The target is a bacterial exopolyphosphatase.

Target sequence: MPAGIAILYAVFDVLGINHLVYSDGALREGVMYDLLGRFKHEDIRDRSVHALIGRYNADAKQAERVVQTAQKLFNDVASELGLSVEDSDLLRRAAYLHEIGLAISHSGYHRHGAYLLQHSDIAGFSQVDQNHLSHLVAHHRRKLRADAKIDVMKVGGSKLLWLCLLLRLSVLVNHSRSDEMLPAIELKVENAQQWQLSVSGDAKQWPLLVAELHDEQQQFKNWEIELSIQSEQFVN

Starting minibinder: DDDDDDDDELLRKFFRLFRFVERYGGGSREVLEELAYRLVDEYVDDDDEEEKEELARRLVREYEAAERQ

Modelled complex:
């Protein structure tokens, strides 16, 4: 079976295109290539994200580790927090891009990255989308200040605030920058203000993670969310 | 600028985390030095990797002198 024809047929069926008007011009082929790009390769926005990683020489392996954790944590809480697929895509893209500012300098790199995202022309992203990405990257590390909470709430409401916190946790648990054993983690929310992160195994196996999570509890509290940490030797 | 703690507040945070690791995480010197490096890398604006490593080791030594006396 010709795989290319079957894929094209599936794309037309998914998009609800009832007929194809043939033309010998580039317009017909351009439309088909654009549609195939959306379903075969990546959304145009994801291609832009990939290009930015390359442009700023960001660590793609670390970005992927953070993305995998961010998707896991998002899926753990999406239903309870009312988060959508669009929120998932926003978080994933911010996770891919969170280190682009290192190309400028290590000092304040989260602010450098936020600046690049806010002010660059990025194909496929509206200015609103870029502003959301910018805030996610701006707040993925360092102190969570009360004025920053106000700004995040004004830009994207509670959902953007929660995505900021999901990204912070995802970056934190990947500070080792290694594929080697990480504890299994699970995130639960009792409500929007009470979050519980479970970490499998003995806390003595993960002393750096446990210490960093202890610090993060205070950062969550600055944004009026209680984060409890559960493990064999670290309960609440 | 507004994201950063002042130096005294930052030092207190580091020592608090070092104490936490010793209490709950099996705080060998090697673990404390790795934690110190991660904290310096996270919170101290310095582009020189060697200086950050040296600062991390110094912080652990200062912590040990202060907390075990």
């Amino acid at each position: 079976m010709p795989a290319g024809i079957a894929i094209l047929y599936a794309v037309f069926d998914v998009l609800g295109i009832n007929h194809l008007v043939y033309s010998d011009g580039a317009l017909r082929e351009g439309v088909m290539y654009d549609l195939l790009g959306r379903f075969k390769h990546e959304d145009i926005r994801d291609r832009s994200v990939h290009a930015l990683i390359g442009r700023y020489n960001a660590d793609a392996k670390q970005a992927e580790r953070v993305v995998q954790t961010a998707q896991k944590l998002f899926n753990d809480v999406a239903s309870e927090l009312g988060l959508s697929v669009e929120d998932s895509d926003l978080l994933r893209r911010a996770a891919y891009l969170h280190e682009i500012g290192l190309a400028i300098s290590h000092s304040g790199y989260h602010r450098h990255g936020a600046y690049l995202l806010q002010h660059s022309d990025i194909a496929g992203f509206s200015q609103v989308d870029q502003n959301h990405l910018s805030h996610l990257v701006a707040h993925h590390r360092r102190k969570l200040r009360a004025d920053a909470k106000i700004d995040v709430m004004k830009v994207g409401g509670s959902k953007l605030l929660w995505l900021c916190l999901l990204l912070r946790l995802s970056v934190l648990v990947n500070h080792s920058r290694s594929d080697e054993m990480l504890p299994a983690i699970e995130l639960k929310v009792e409500n929007a203000q009470q979050w519980q992160l479970s970490v499998s195994g003995d806390a003595k196996q993960w002393p750096l993670l446990v210490a960093e999570l202890h610090d993060e509890q205070q950062q969550f509290k600055n944004w009026e969310i209680e984060l409890s940490i559960q493990s064999e030797q670290f309960v609440n | 600028d507004d994201d950063d703690d002042d130096d005294d507040e930052l030092l207190r945070k580091f020592f608090r985390l070092f104490r936490f690791v010793e209490r709950y995480g099996g705080g060998s010197r090697e673990v404390l030095e790795e934690l110190a490096y991660r904290l310096v890398d996270e919170y101290v604006d310095d582009d020189d990797e060697e200086e950050k490593e040296e600062l991390a080791r110094r912080l652990v030594r200062e912590y040990e002198a202060a907390e075990r006396q």

Every structure and binding effect described here is computed; nothing has been measured.

## Step 1: Asp5 and Leu17

What do the binder replacements D5N and L17K do? The variant is predicted to bind much worse, with no reliable placement, so the starting design remains the incumbent. Asp5 has no steady contact, while Leu17, in the first helix, rests against target Asp215. Lysine could pair with that acid, but may fit poorly in leucine's place.

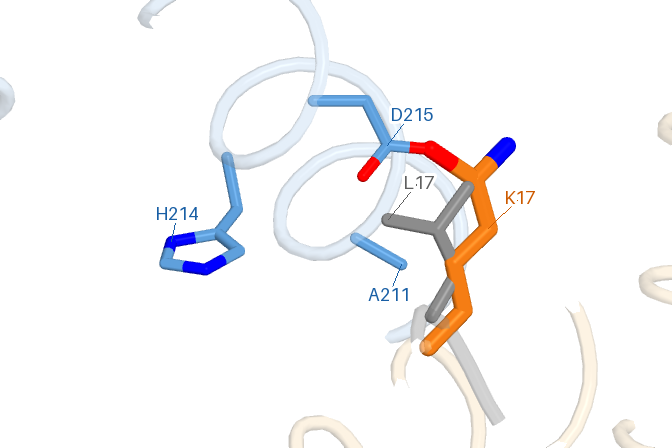
L17K near target Ala211, His214 and Asp215, with the old side chain gray, the new one orange and target residues blue. Only one of the repeated predictions is pictured each time, with dashes for its possible hydrogen bonds; the text counts only contacts that most of the models share.

## Step 2: Leu32 and Val44

How do L32Y and V44S fare? The modelled interaction gets stronger, and this variant becomes the incumbent. Position 32 makes no steady contact either way. In the loop after the second helix, Val44 only grazes target Arg142, whereas Ser44 hydrogen-bonds to it through its own backbone. Binder Asp4 also gains a backbone bond to target Lys143, so the loops may settle better.

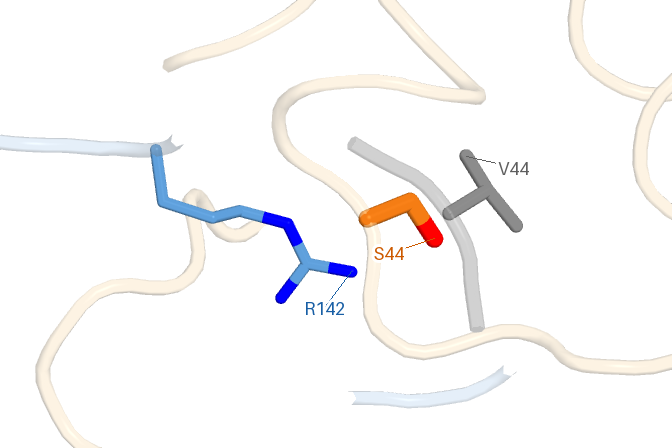
V44S beside target Arg142.

## Step 3: Phe20, Glu42 and Ser44

And F20P with E42Q and S44V? Together they are predicted to be very damaging, leaving the pose uncertain and the incumbent in place. Phe20 lies against target Val210, Ala211 and His214; proline removes that aromatic cover and probably disturbs the first helix. Glutamine also cannot keep Glu42's salt bridge to target Arg141, and S44V undoes a recent replacement.

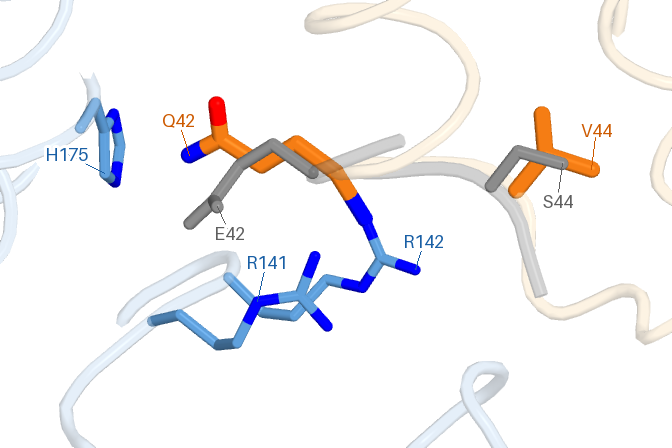
E42Q and S44V near target Arg141, Arg142 and His175.

## Step 4: Asp4 and Glu42

What follows from D4E and E42W? The pair is predicted to be harmful and is dropped. Glu4 keeps the backbone bond to target Lys143 but loses aspartate's salt bridges to target Arg111 and Arg142. Trp42 reaches target Val171, Leu172 and His175, at the price of the Arg141 salt bridge and a bond to Arg142's backbone. The added packing apparently does not compensate.

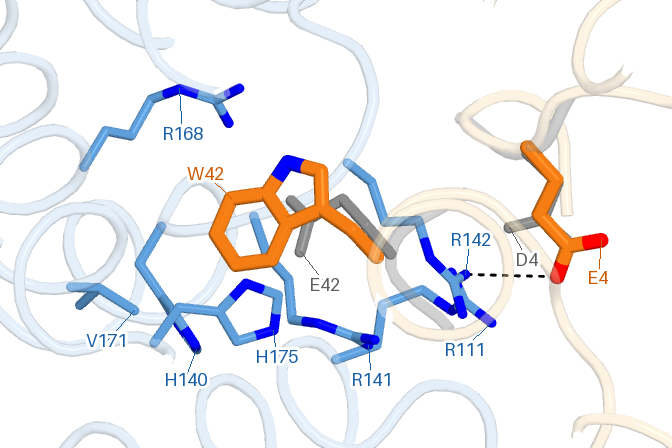
E42W and D4E among target residues including Arg111, Arg141, Arg142 and His175.

## Step 5: Asp3, Phe20 and Tyr24

Where do D3Y, F20T and Y24D lead? The modelled interaction gets far weaker, with no dependable pose, and the incumbent stays. Asp3, in the N-terminal loop, hydrogen-bonds to target His110 and pairs with Arg111, a charge match tyrosine cannot make. Threonine is probably too small to replace Phe20's packing, while Tyr24 has little contact to lose.

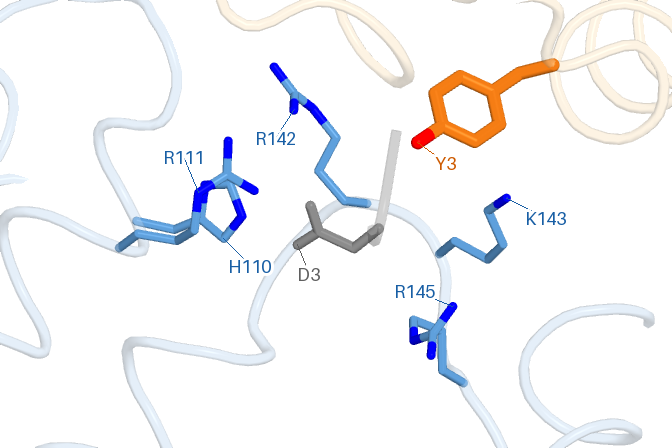
D3Y laid onto the earlier pose, near target His110, Arg111 and Arg142.

## Step 6: Glu9, Leu17 and Glu42

What about E9A, L17E and E42Y? This combination is predicted to bind much worse, cannot be placed with confidence, and is discarded. Alanine gives up Glu9's salt bridge to target Lys143, and tyrosine gives up Glu42's to target Arg141. Glu17 would put a negative charge where leucine touches target Asp215, inviting repulsion.

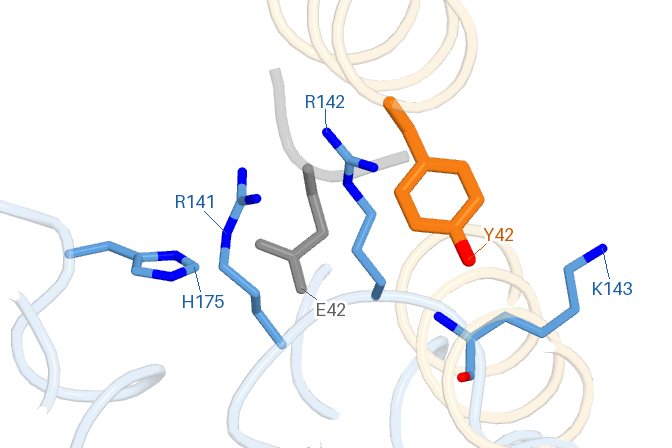
E42Y laid onto the earlier pose, near target Arg141, Arg142 and His175.

## Step 7: Asp4, Lys13 and Glu42

How does the binder respond to D4Y, K13Y and E42S? They are predicted to be highly damaging; the pose is unresolved and the incumbent holds. Each removes a charged partner: Asp4 for target Arg111 and Arg142, Lys13 for target Asp215, and Glu42 for target Arg141. The combined loss may be too much.

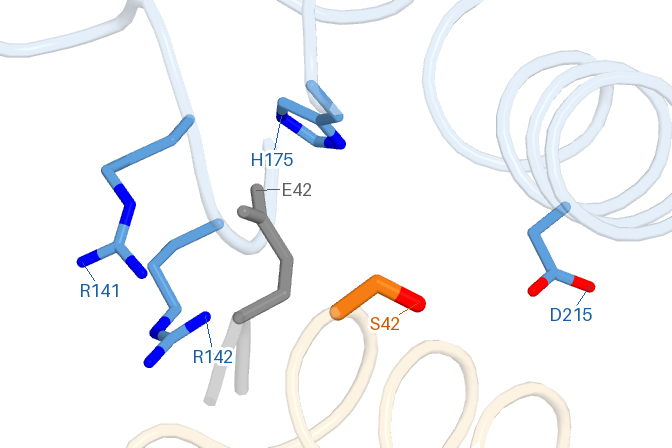
E42S near target Arg141, Arg142 and His175.

## Step 8: Asp1, Asp4 and Tyr43

What comes of D1N, D4E and Y43H? Predicted binding falls sharply, no convincing arrangement emerges, and the variant is set aside. Asp1 touches target Arg111, and D4E repeats a replacement from step 4. Tyr43 leans on target Arg142 and hydrogen-bonds to Asp215, a span the shorter histidine may not cover.

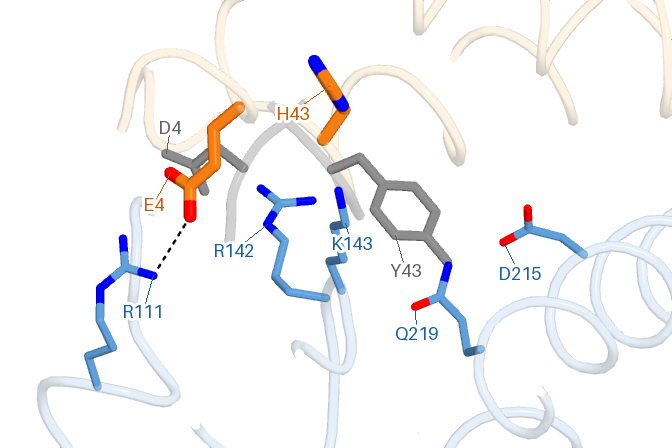
Y43H and D4E near target Arg111, Arg142 and Asp215.

## Step 9: Phe20 and Gly25

What is the effect of F20Q with G25S? The variant is predicted to bind far worse, without a trustworthy pose, so the incumbent continues. Polar glutamine seems ill suited to Phe20's largely nonpolar patch on the target. Gly25 only brushes target Lys204, though its flexibility may matter between the helices.

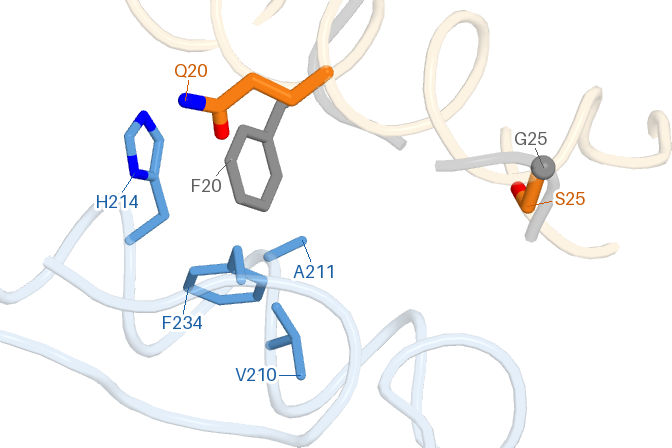
F20Q and G25S laid onto the earlier pose, with target Val210, Ala211, His214 and Phe234.

## Step 10: Asp4 and Tyr24

What do D4A and Y24I bring? They are predicted to be highly advantageous, giving a new incumbent. Ala4 loses the salt bridges to target Arg111 and Arg142 but keeps its backbone bond to Lys143, so those bridges appear dispensable. Where Tyr24 skims target Lys204, Ile24 packs against Ala203. A better nonpolar fit is plausible, though neither replacement is tested alone.

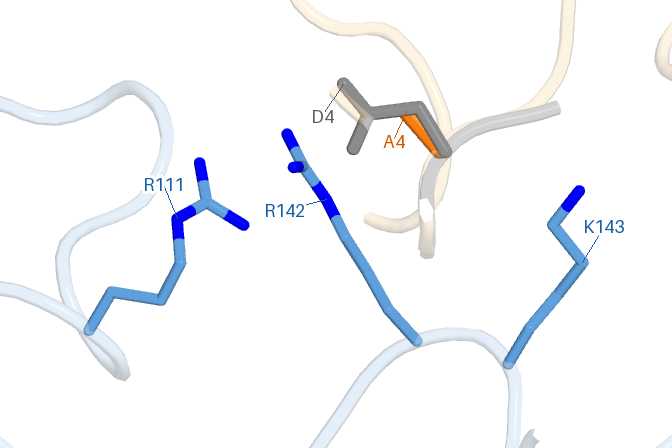
D4A near target Arg111, Arg142 and Lys143.

## Step 11: Leu35 and Glu42

How do L35N and E42L play out in the second helix? The modelled interaction gets much weaker, its geometry is uncertain, and neither is kept. Leu35 lightly touches target Leu208 and Ala211, unpromising neighbours for polar asparagine. Leucine at 42 can form neither glutamate's salt bridge to target Arg141 nor its side-chain bond to Arg142's backbone.

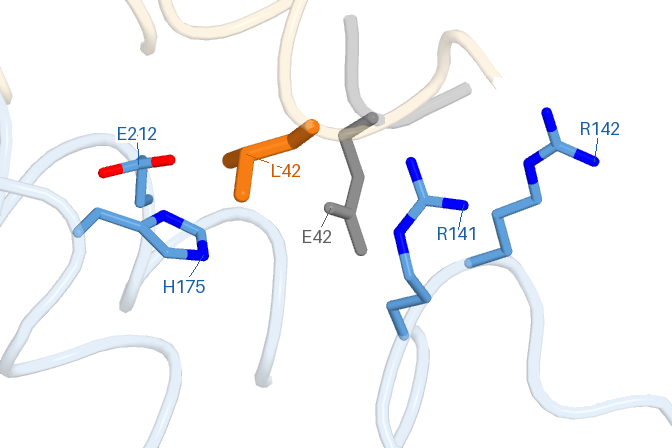
E42L laid onto the earlier pose, near target Arg141, Arg142 and His175.

## Step 12: Asp1, Asp5 and Phe14

Now what of D1S, D5L and F14A? The set is predicted to be helpful, and the variant takes over as incumbent. Ser1 exchanges a salt bridge with target Arg111 for hydrogen bonds to Arg111 and Arg142. Leu5 packs against target Lys143 instead of pairing with its charge, perhaps using lysine's long hydrocarbon stem. Position 14 has no steady contact before or after.

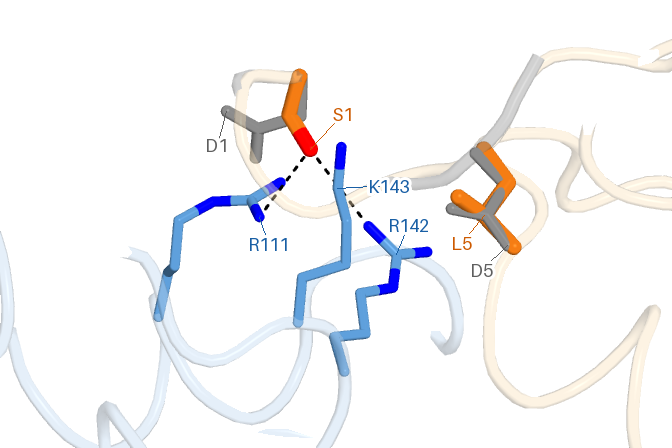
D1S and D5L beside target Arg111, Arg142 and Lys143.

## Step 13: Ala4 and Glu42

What happens with A4S and E42Q? They are predicted to be tolerated, with binding about level, so the incumbent stays. Ser4 retains the backbone bond to target Lys143. Gln42 loses the salt bridge but keeps its own backbone bonds to target Arg141 and Arg142, and touches His175. A charge at 42 therefore seems optional here.

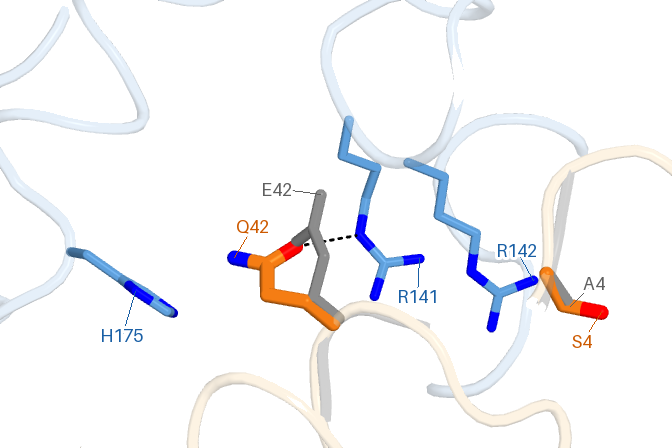
E42Q and A4S with target Arg141, Arg142 and His175.

## Step 14: Ala4 and Glu42 again

And leucine at both positions, A4L and E42L? This variant is predicted to bind much worse and is not retained. The binder adopts a different pose, in which neither leucine has a steady contact. The backbone bonds from these positions to target Arg141, Arg142 and Lys143 are gone, suggesting that leucine suits at least one site poorly.

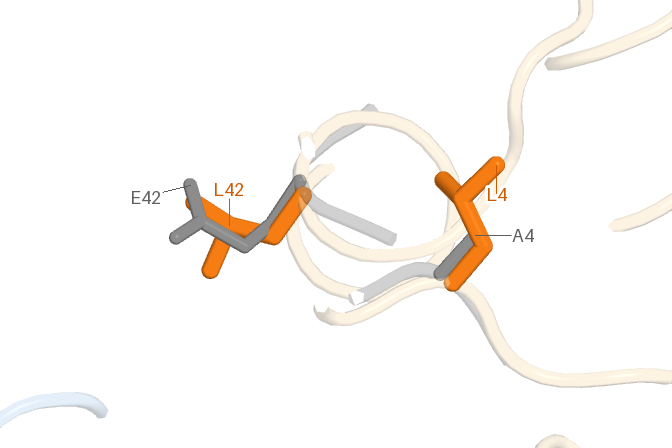
E42L and A4L with the old binder laid onto the new pose, where no target residue is close enough to draw.

## Step 15: Arg16 and Leu35

What do the shorter side chains of R16Q and L35A do? The modelled interaction gets weaker, and the incumbent stands. Gln16 loses arginine's faint contact with target Asp215. Leu35 packs against target Leu208 and Ala211, whereas alanine scarcely reaches Leu208, probably leaving that nonpolar space underfilled.

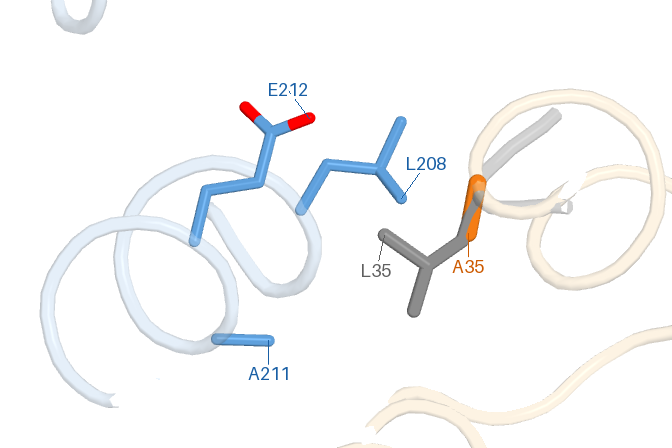
L35A near target Leu208, Ala211 and Glu212.

## Step 16: Asp2 and Glu42

Where does D2N with E42Y leave the binder? The pair is predicted to be harmless but no real gain, and is not adopted. Asn2 rests on target Arg145 as aspartate does. Tyr42 lacks the salt bridge yet preserves the packing and hydrogen bonds with target Arg141 and Arg142. This hints that step 6 suffers from its other replacements, although the incumbent has since changed.

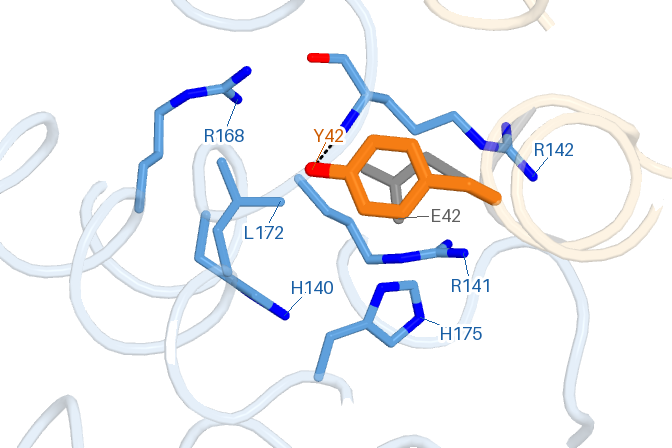
E42Y among target residues including Arg141, Arg142 and His175.

## Step 17: Gly26 and Ser44

What results from G26M and S44E? The variant is predicted to bind worse and is left behind. Met26 packs against target Lys204 and Pro207, which glycine only grazes, and Glu44 keeps the backbone bond to target Arg142. However, binder Phe20 loses target Phe234, and Ile24 loses Val210, so the new bulk may shift the neighbouring packing.

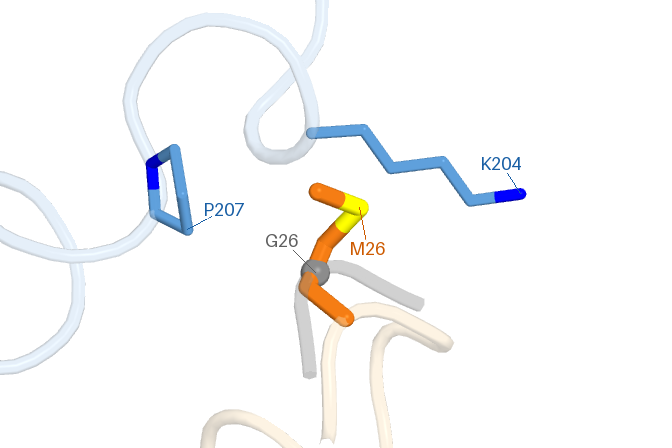
G26M beside target Lys204 and Pro207.

## What the predictions favor

The best design comes from step 12 and carries D1S, D4A, D5L, F14A, Y24I, L32Y and V44S. It has a confidently modelled interface and is predicted to bind far better than the start.

Final sequence: SDDALDDDELLRKAFRLFRFVERIGGGSREVYEELAYRLVDEYSDDDDEEEKEELARRLVREYEAAERQ

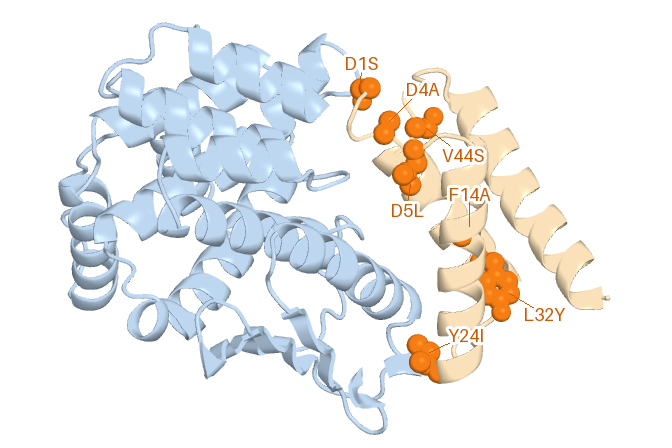
The final complex, with the target pale blue, the binder pale orange and side chains that differ from the start as orange spheres.

Because replacements come in groups, each preference is an inference. The predictions favor nonpolar side chains against the target surface from Ala203 to His214 and at Phe234: aromatic Phe20, branched Ile24, and Leu35. Nearby, binder Lys13 and Arg38 complement target Asp215 and Glu212, with Leu17 alongside Asp215.

The target's basic loop, Arg141 to Lys143, appears to want backbone hydrogen bonds from binder positions 3, 4, 41, 42 and 44. Acidic Asp3 and Asp45 supply charge pairing, but the N-terminal loop need not be all acid: Ser1, a small residue at 4 and Leu5 are favored. Position 42 accepts glutamate, glutamine or tyrosine.

The predictions argue against replacing Phe20 with proline or polar residues, charging position 17, shrinking Leu35, putting leucine or tryptophan at 42, and swapping the glycines between the helices for larger residues.